# Mutating a nanobody against bacterial ribonuclease H

The target was bacterial ribonuclease H: MICYTDGACKGNPGPAGAGALVVLPDGSRLEGSLALGIATNNVGELAAIGLALDLLEEASVGPEAPVRVFSDSKYVRGVLAQGWKAKANGDLIRGLRTRLAARPGTRLEWVAGHTGLEGNERADALAGMGVAGIVVHRRLPALSGASASTGSVA

The starting binder was a 125-residue nanobody: DVQLVESGGGLVQPGGSLRLSCAASGFTFSSYNMGWFRQAPGKEREFIGAILSIGGSPYYAISERGRFTISRDNSKNTLYLQMNSLRPEDTAVYYCAALPPGYLFTRRERHYDYWGQGTLVTVSS

Predicted complex (target, then binder):
Amino acid sequence: MICYTDGACKGNPGPAGAGALVVLPDGSRLEGSLALGIATNNVGELAAIGLALDLLEEASVGPEAPVRVFSDSKYVRGVLAQGWKAKANGDLIRGLRTRLAARPGTRLEWVAGHTGLEGNERADALAGMGVAGIVVHRRLPALSGASASTGSVA
Amino acid sequence: DVQLVESGGGLVQPGGSLRLSCAASGFTFSSYNMGWFRQAPGKEREFIGAILSIGGSPYYAISERGRFTISRDNSKNTLYLQMNSLRPEDTAVYYCAALPPGYLFTRRERHYDYWGQGTLVTVSS
Repeated sequence: MICYTDGACKGNPGPAGAGALVVLPDGSRLEGSLALGIATNNVGELAAIGLALDLLEEASVGPEAPVRVFSDSKYVRGVLAQGWKAKANGDLIRGLRTRLAARPGTRLEWVAGHTGLEGNERADALAGMGVAGIVVHRRLPALSGASASTGSVA
Repeated sequence: DVQLVESGGGLVQPGGSLRLSCAASGFTFSSYNMGWFRQAPGKEREFIGAILSIGGSPYYAISERGRFTISRDNSKNTLYLQMNSLRPEDTAVYYCAALPPGYLFTRRERHYDYWGQGTLVTVSS
């Protein structure tokens, strides 16, 4: 399973949002946005990780299931995967570390921003919706041509 | 020593309004996301909505039609639920609950660390 995440912020601090997209084994997708109000870009990026984990819970994805969570934030990678000290956002970071530790099948992976991947672009759009105050939570059907989506997931 | 204490429940006529409060102590309220649940007689507890510790827009269960508003005041360690246009179907025990840092929005009861004892709301003529 793959999760795409992105944070967005208009100014720093300023109106902030988080977006996440989870691609499930049957090819269906869960997506969401968070409207964070006035916050920092780093809060948006962290919240996007938490949103992805919330979507996995919503889909009843077990802790051992192999999941790759993509982020383009060096800050997120540093504080959640590389042991960087949390100078700010300590409560959120500790909570996310606890959740990630409880999910041994989940790996946080860094990607370069604006890679043109459709999932990365969708997460960016969802984060932008959050900046605009739009909260989204919905399930989308499998994409056309996803031959593995029928009868292979259960 | 953790306490969540709901108040503001009571008997109200259909079409009326109530504001519920949830006073928190014994933990760092400003660090926790907070949620409201309710349990009607003979039914399972259902999620109403939640609000992040940093503010922003509350998240509501889809079944709510904008009649309920969640807010919080971190300076008073208090969570609120404003309920308008009340109906007999809103009769339930209302619970506040505290969601640890790292969870943003979840309707799953098992993720909430702390629970109040509930306050009864009765909507009847």

Residues are numbered sequentially along each chain, without an antibody numbering scheme. All structures and effects on binding were computed rather than measured.

The target site combined a nonpolar patch (Leu34, Leu36, Ala47, Gly50, Leu51), an acidic helical stretch (Asp54, Glu57, Glu58) and another helical stretch from Asp91 to Arg99. The binder's CDR3 loop made most of the contacts, through residues between Pro101 and His111. CDR2 lay against target Ala35 and Leu36, while Ser31 in CDR1 hydrogen-bonded to target Asp91.

Each candidate was made from, and compared with, the parent sequence, meaning the best design up to that point. All mutations were in the binder.

## His111→Arg

The His111→Arg candidate was predicted to bind tighter than the parent sequence. In CDR3, histidine had rested against target Glu57 and hydrogen-bonded to it. Arginine kept the packing and formed a salt bridge, probably benefiting from a dependable positive charge beside the carboxylate. The mutation was carried forward.

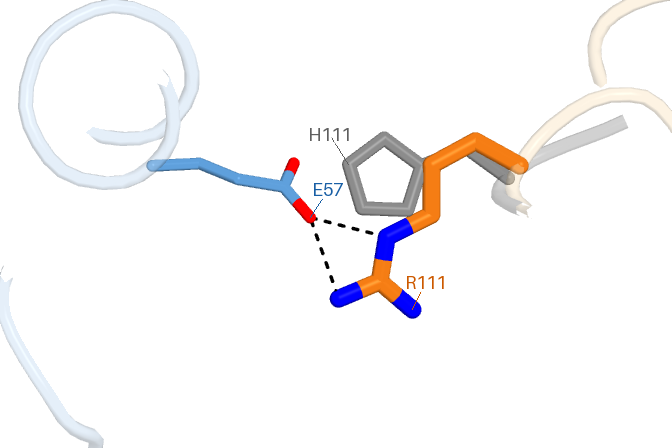
His111→Arg beside target Glu57, with the old side chain in gray, the new one in orange and the target in blue. Dashes in these pictures mark polar contacts in a single prediction; a bond that most other predictions lack is treated as absent in the text.

## Ser57→Ala + Gly102→Ala + Phe105→Arg

Together, these mutations enhanced predicted affinity. In CDR2, position 57 exchanged a backbone hydrogen bond with target Ala35 for packing against it. In CDR3, Ala102 kept the backbone bond to target Arg99 and added contact with target Gly95 and Leu96, a surface suited to a methyl group. Arg105 retained phenylalanine's backbone bond to target Asp54 and contact with target His137, while its other packing shifted from Asp54 to target Leu51.

Elsewhere, binder Ile54 reached target Val43, binder Gly55 formed a backbone bond with target Leu36, and binder Arg108 lost its bond to target Glu58. No single mutation could be credited, and all three entered the parent sequence.

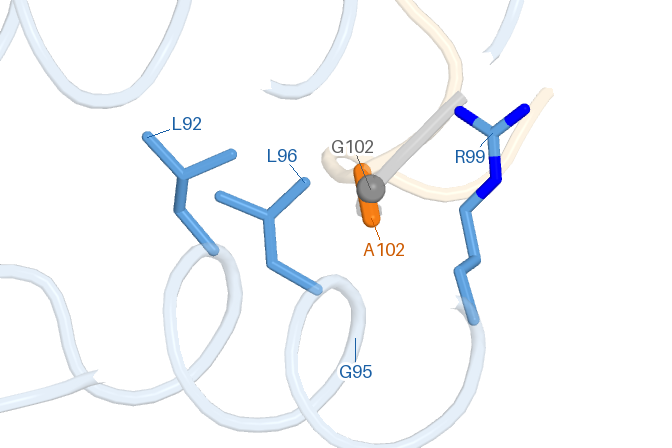
Gly102→Ala with target Leu92, Gly95, Leu96 and Arg99.

## Leu104→Phe

For Leu104→Phe, predicted binding was about flat. This CDR3 leucine sat on target Leu34, Ala47 and Gly50, its backbone bonded to target Asp54. Phenylalanine preserved all of this and reached target Leu92. Binder Arg105 gained bonds to the backbone of target Ser33 and Val136, while binder Pro101 lost contact with target Asp91. The patch apparently accepted the ring without rewarding it, and leucine stayed.

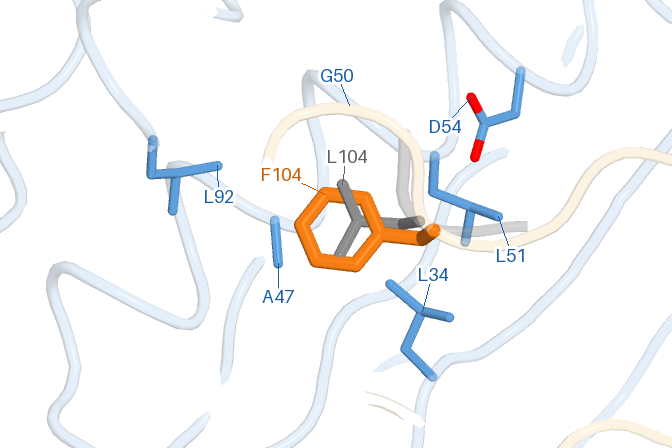
Leu104→Phe with target Leu34, Ala47, Gly50, Asp54 and Leu92.

## Tyr103→Gly

Tyr103→Gly greatly weakened computed binding. The CDR3 tyrosine had lain against target Arg99, and with glycine the binder could not be placed reliably. Losing the ring's contact with arginine, loosening the loop, or both may have been responsible. Tyrosine was retained.

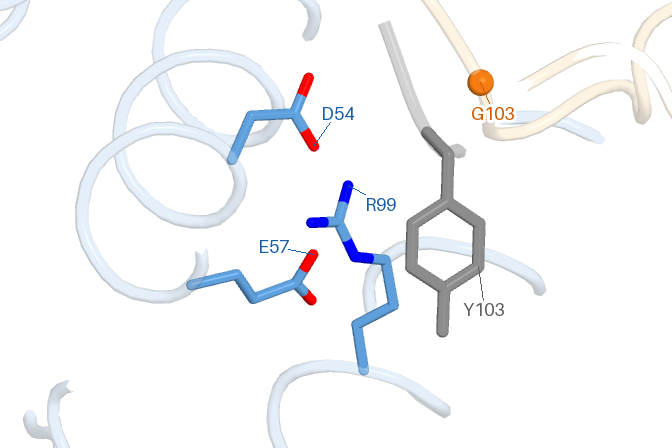
Tyr103→Gly with target Asp54, Glu57 and Arg99.

## Leu104→Trp

In the modelled complex, Leu104→Trp bound far less favorably than the parent sequence. Tryptophan touched the same target residues as phenylalanine had. Around it, however, binder Ile54, Gly55 and Arg105 lost their respective contacts with target Val43, Leu36 and His137. New bonds from binder Tyr59 to target His137 and binder Arg105 to target Ser33 did not compensate. The larger ring may have shifted how the binder sat, and leucine was kept.

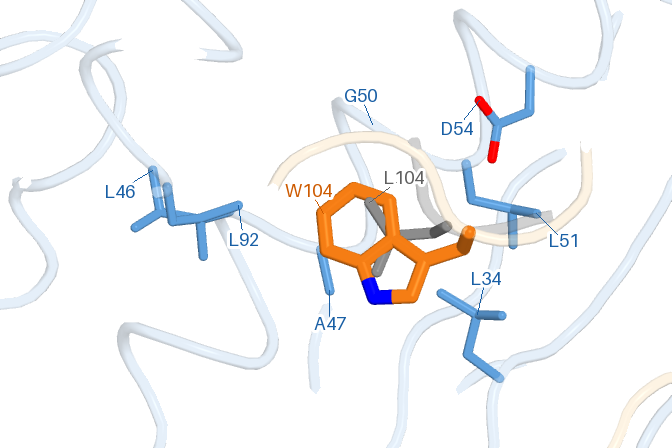
Leu104→Trp with target Leu34, Ala47, Gly50, Asp54 and Leu92.

## Ile54→Val + Gly55→Gln + Arg111→Tyr

This candidate was expected to lose much of its affinity. In CDR2, isoleucine had packed against target Leu36 and Val43, whereas the shorter valine only grazed Leu36. Gln55 brushed target Leu36 and Gly37 without glycine's backbone bond. Tyr111 still touched target Glu57 but could not form a salt bridge. Any of these losses could have contributed, and none of the mutations was kept.

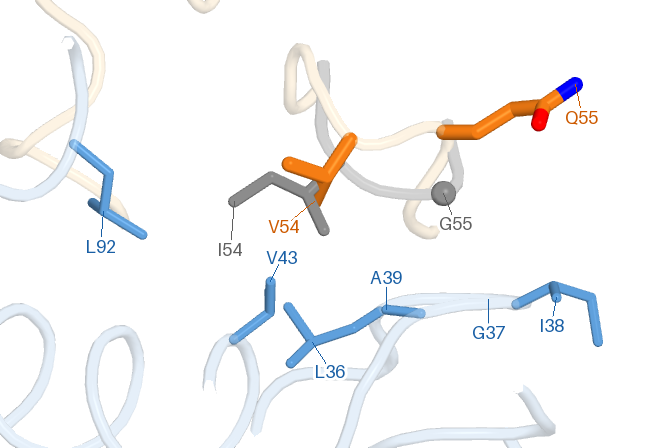
Ile54→Val + Gly55→Gln with target residues including Leu36, Gly37 and Val43.

## Arg108→Lys

The Arg108→Lys candidate and the parent sequence were predicted to bind about equally. This CDR3 arginine lay against target Glu57 and hydrogen-bonded to its backbone. Lysine kept only the packing, suggesting that the bond contributed little. The parent sequence stood.

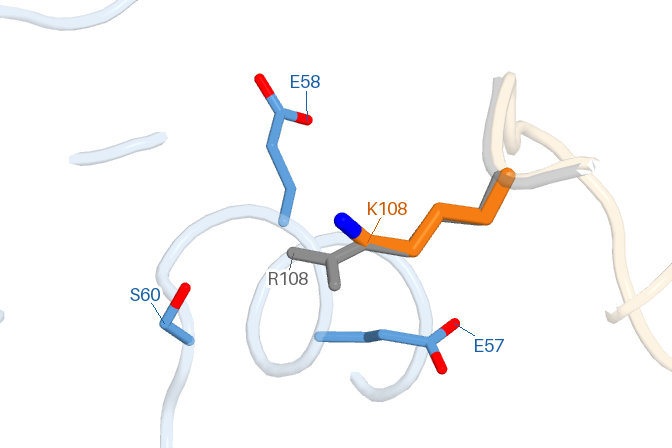
Arg108→Lys with target Glu57, Glu58 and Ser60.

## Arg108→Ser

The Arg108→Ser mutation was roughly neutral for predicted affinity. Serine gave up both interactions with target Glu57 and found no lasting replacement. Neither a long side chain nor a positive charge seemed necessary here, but with no gain, arginine remained.

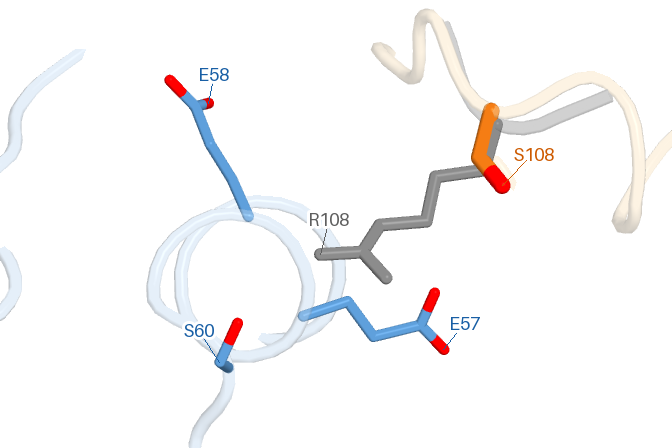
Arg108→Ser with target Glu57, Glu58 and Ser60.

## Gly55→Tyr

With Gly55→Tyr, computed binding was sharply down. Glycine's backbone bond to target Leu36 gave way to glancing contacts with target Leu36, Gly37 and Ile38, although binder Ala57 gained a backbone bond to target Ala35. Glycine may have allowed a close approach or a loop shape that tyrosine could not, and it was retained.

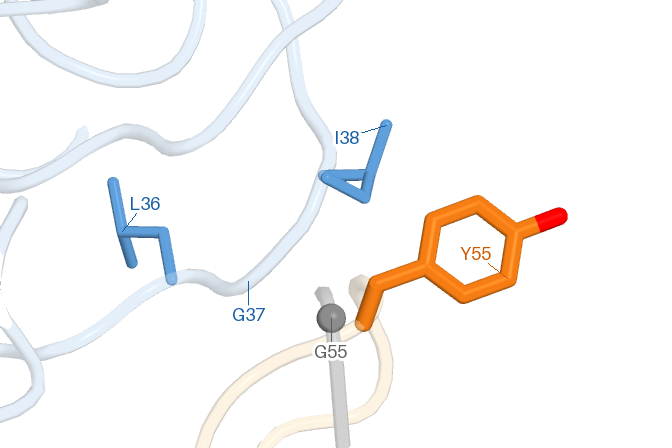
Gly55→Tyr with target Leu36, Gly37 and Ile38.

## Arg105→Asn

Arg105→Asn left predicted binding essentially unchanged. Asparagine kept the backbone bond to target Asp54 but lost the packing against target Leu51 and His137. Binder Ile54 also lost its contact with target Val43, and binder Gly55 its bond to target Leu36. These interactions therefore seemed dispensable, at least in this candidate. The mutation was not adopted.

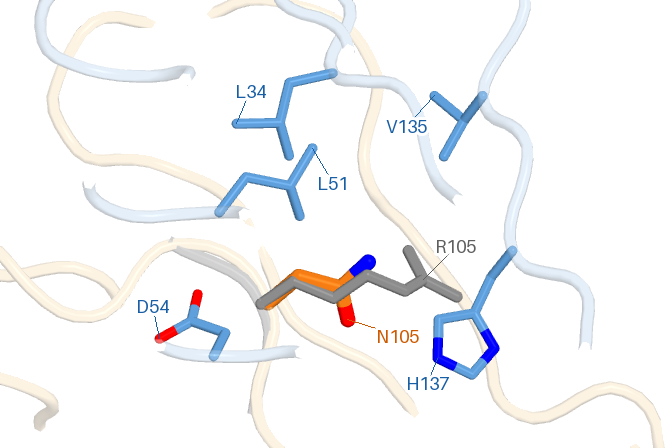
Arg105→Asn with target Leu34, Leu51, Asp54, Val135 and His137.

## Gly55→Asp + Tyr103→Ser + Arg105→Gly

As modelled, this candidate bound far less favorably than the parent sequence. The original residues had engaged target Leu36, Arg99, Leu51, Asp54 and His137, but no trustworthy arrangement emerged for their replacements. The result echoed the earlier losses at positions 55 and 103 without isolating a cause. All three mutations were discarded.

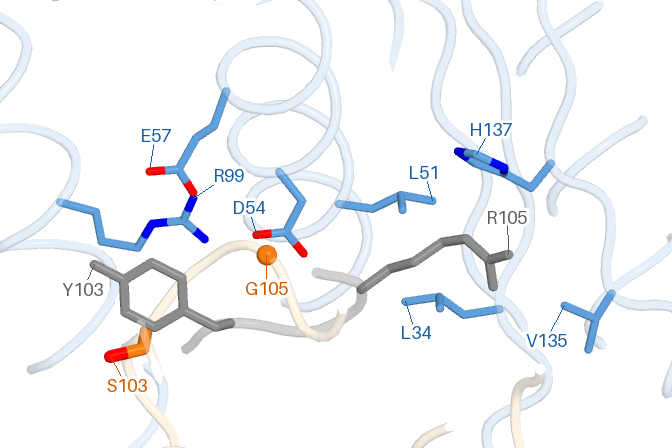
Arg105→Gly + Tyr103→Ser laid onto the parent sequence's pose, with target residues including Leu51, Asp54, Arg99 and His137.

## Arg108→Gly

The Arg108→Gly candidate was expected to lose affinity. Glycine gave up the contacts with target Glu57, but serine had done so harmlessly. A CDR2 backbone bond also shifted, from binder Gly55 with target Leu36 to binder Ala57 with target Ala35, as in the neutral Arg105→Asn candidate. The contacts thus did not explain the loss, which may have reflected a more flexible CDR3. Arginine stayed.

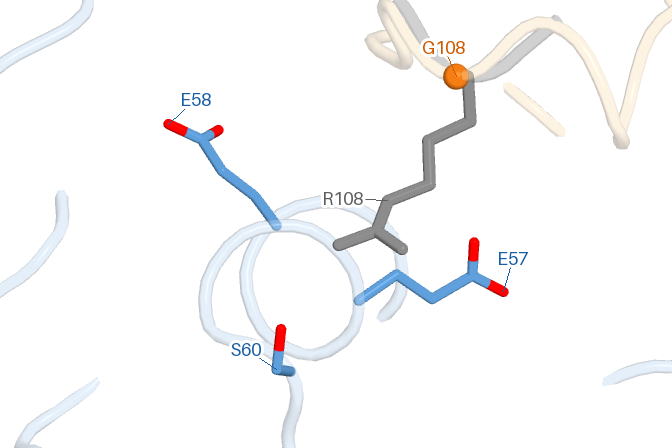
Arg108→Gly with target Glu57, Glu58 and Ser60.

## Arg111→Tyr

On its own, Arg111→Tyr was predicted to make binding much weaker. Tyrosine still packed against target Glu57 but replaced the salt bridge with a hydrogen bond. Binder Arg108 stopped packing there, and the CDR2 backbone bonds rearranged. Since histidine had also offered a hydrogen bond and fared worse than arginine, charge was probably what mattered. Arginine was kept.

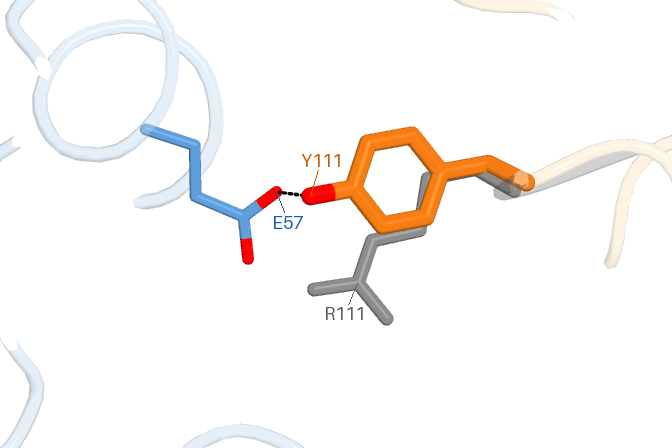
Arg111→Tyr beside target Glu57.

## Arg105→Thr

The Arg105→Thr mutation greatly reduced predicted affinity. Threonine kept the bond to target Asp54 and the contact with target Leu51, while trading target His137 for Leu34. Binder Gly55 lost its bond to target Leu36. Asparagine had surrendered more without penalty, so the contacts offered no clear explanation. Threonine's branching next to the backbone may have strained the loop, and the mutation was dropped.

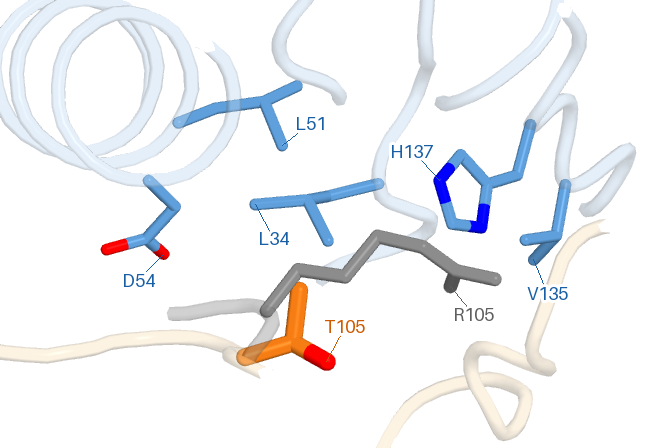
Arg105→Thr with target Leu34, Leu51, Asp54, Val135 and His137.

## Pro101→Val

For Pro101→Val, predicted binding was up. This CDR3 proline had rested against target Asp91. Valine kept that contact and also reached target Leu92, plausibly burying more nonpolar surface, though release from proline's backbone constraint may also have helped. The mutation was carried forward.

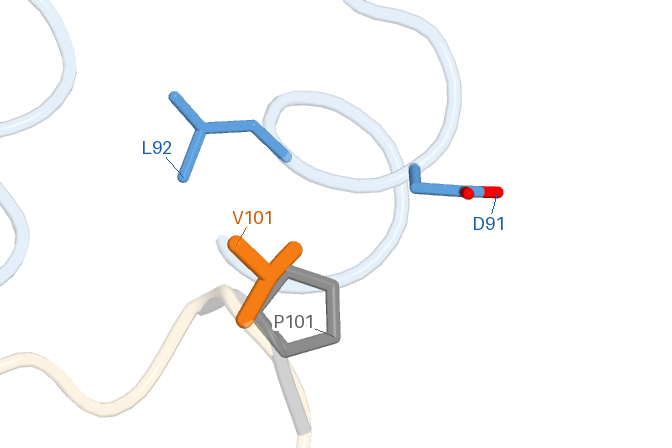
Pro101→Val with target Asp91 and Leu92.

## Ser57→Ala + Pro101→Val + Gly102→Ala + Phe105→Arg + His111→Arg

The best design overall carried these five mutations: DVQLVESGGGLVQPGGSLRLSCAASGFTFSSYNMGWFRQAPGKEREFIGAILSIGGAPYYAISERGRFTISRDNSKNTLYLQMNSLRPEDTAVYYCAALPVAYLRTRRERRYDYWGQGTLVTVSS

It was predicted to bind far better than the starting nanobody, and its interface was modelled with confidence.

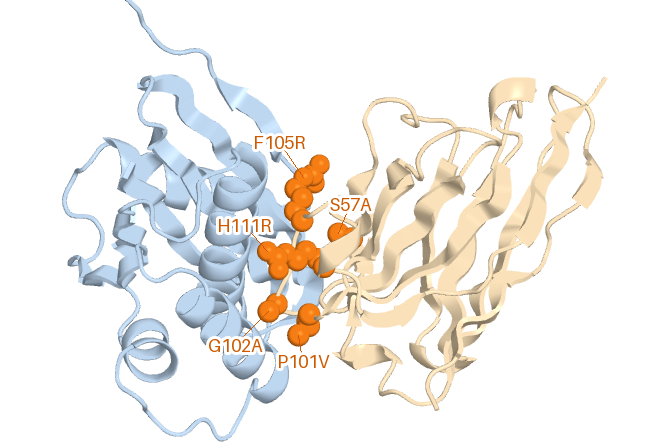
The final complex, with the target in pale blue, the binder in pale orange and side chains that differ from the start as orange spheres.

## What this target wants from a binder

The predictions favored an interface carried by CDR3. Compact nonpolar residues met one target helix, with binder Val101 against target Asp91 and Leu92, and binder Ala102, never tested alone, against target Gly95 and Leu96. Aromatic Tyr103 lay against target Arg99. Leucine or phenylalanine at binder position 104 suited target Leu34, Ala47 and Gly50, while the backbone at 104 and 105 bonded to target Asp54.

Target Glu57 favored a positively charged arginine at binder position 111. Binder Arg110 also formed a salt bridge there, and binder Ser31 bonded to target Asp91, but neither was varied. In CDR2, Ile54 covered target Leu36, and glycine remained the preferred residue at 55, although its backbone bond was not among the final contacts.

Binder position 108 accepted arginine, lysine or serine, and 105 accepted arginine or asparagine. The predictions argued against glycine at 103 or 108, tryptophan at 104, threonine at 105, a bulky residue at 55, and giving up the charge at 111.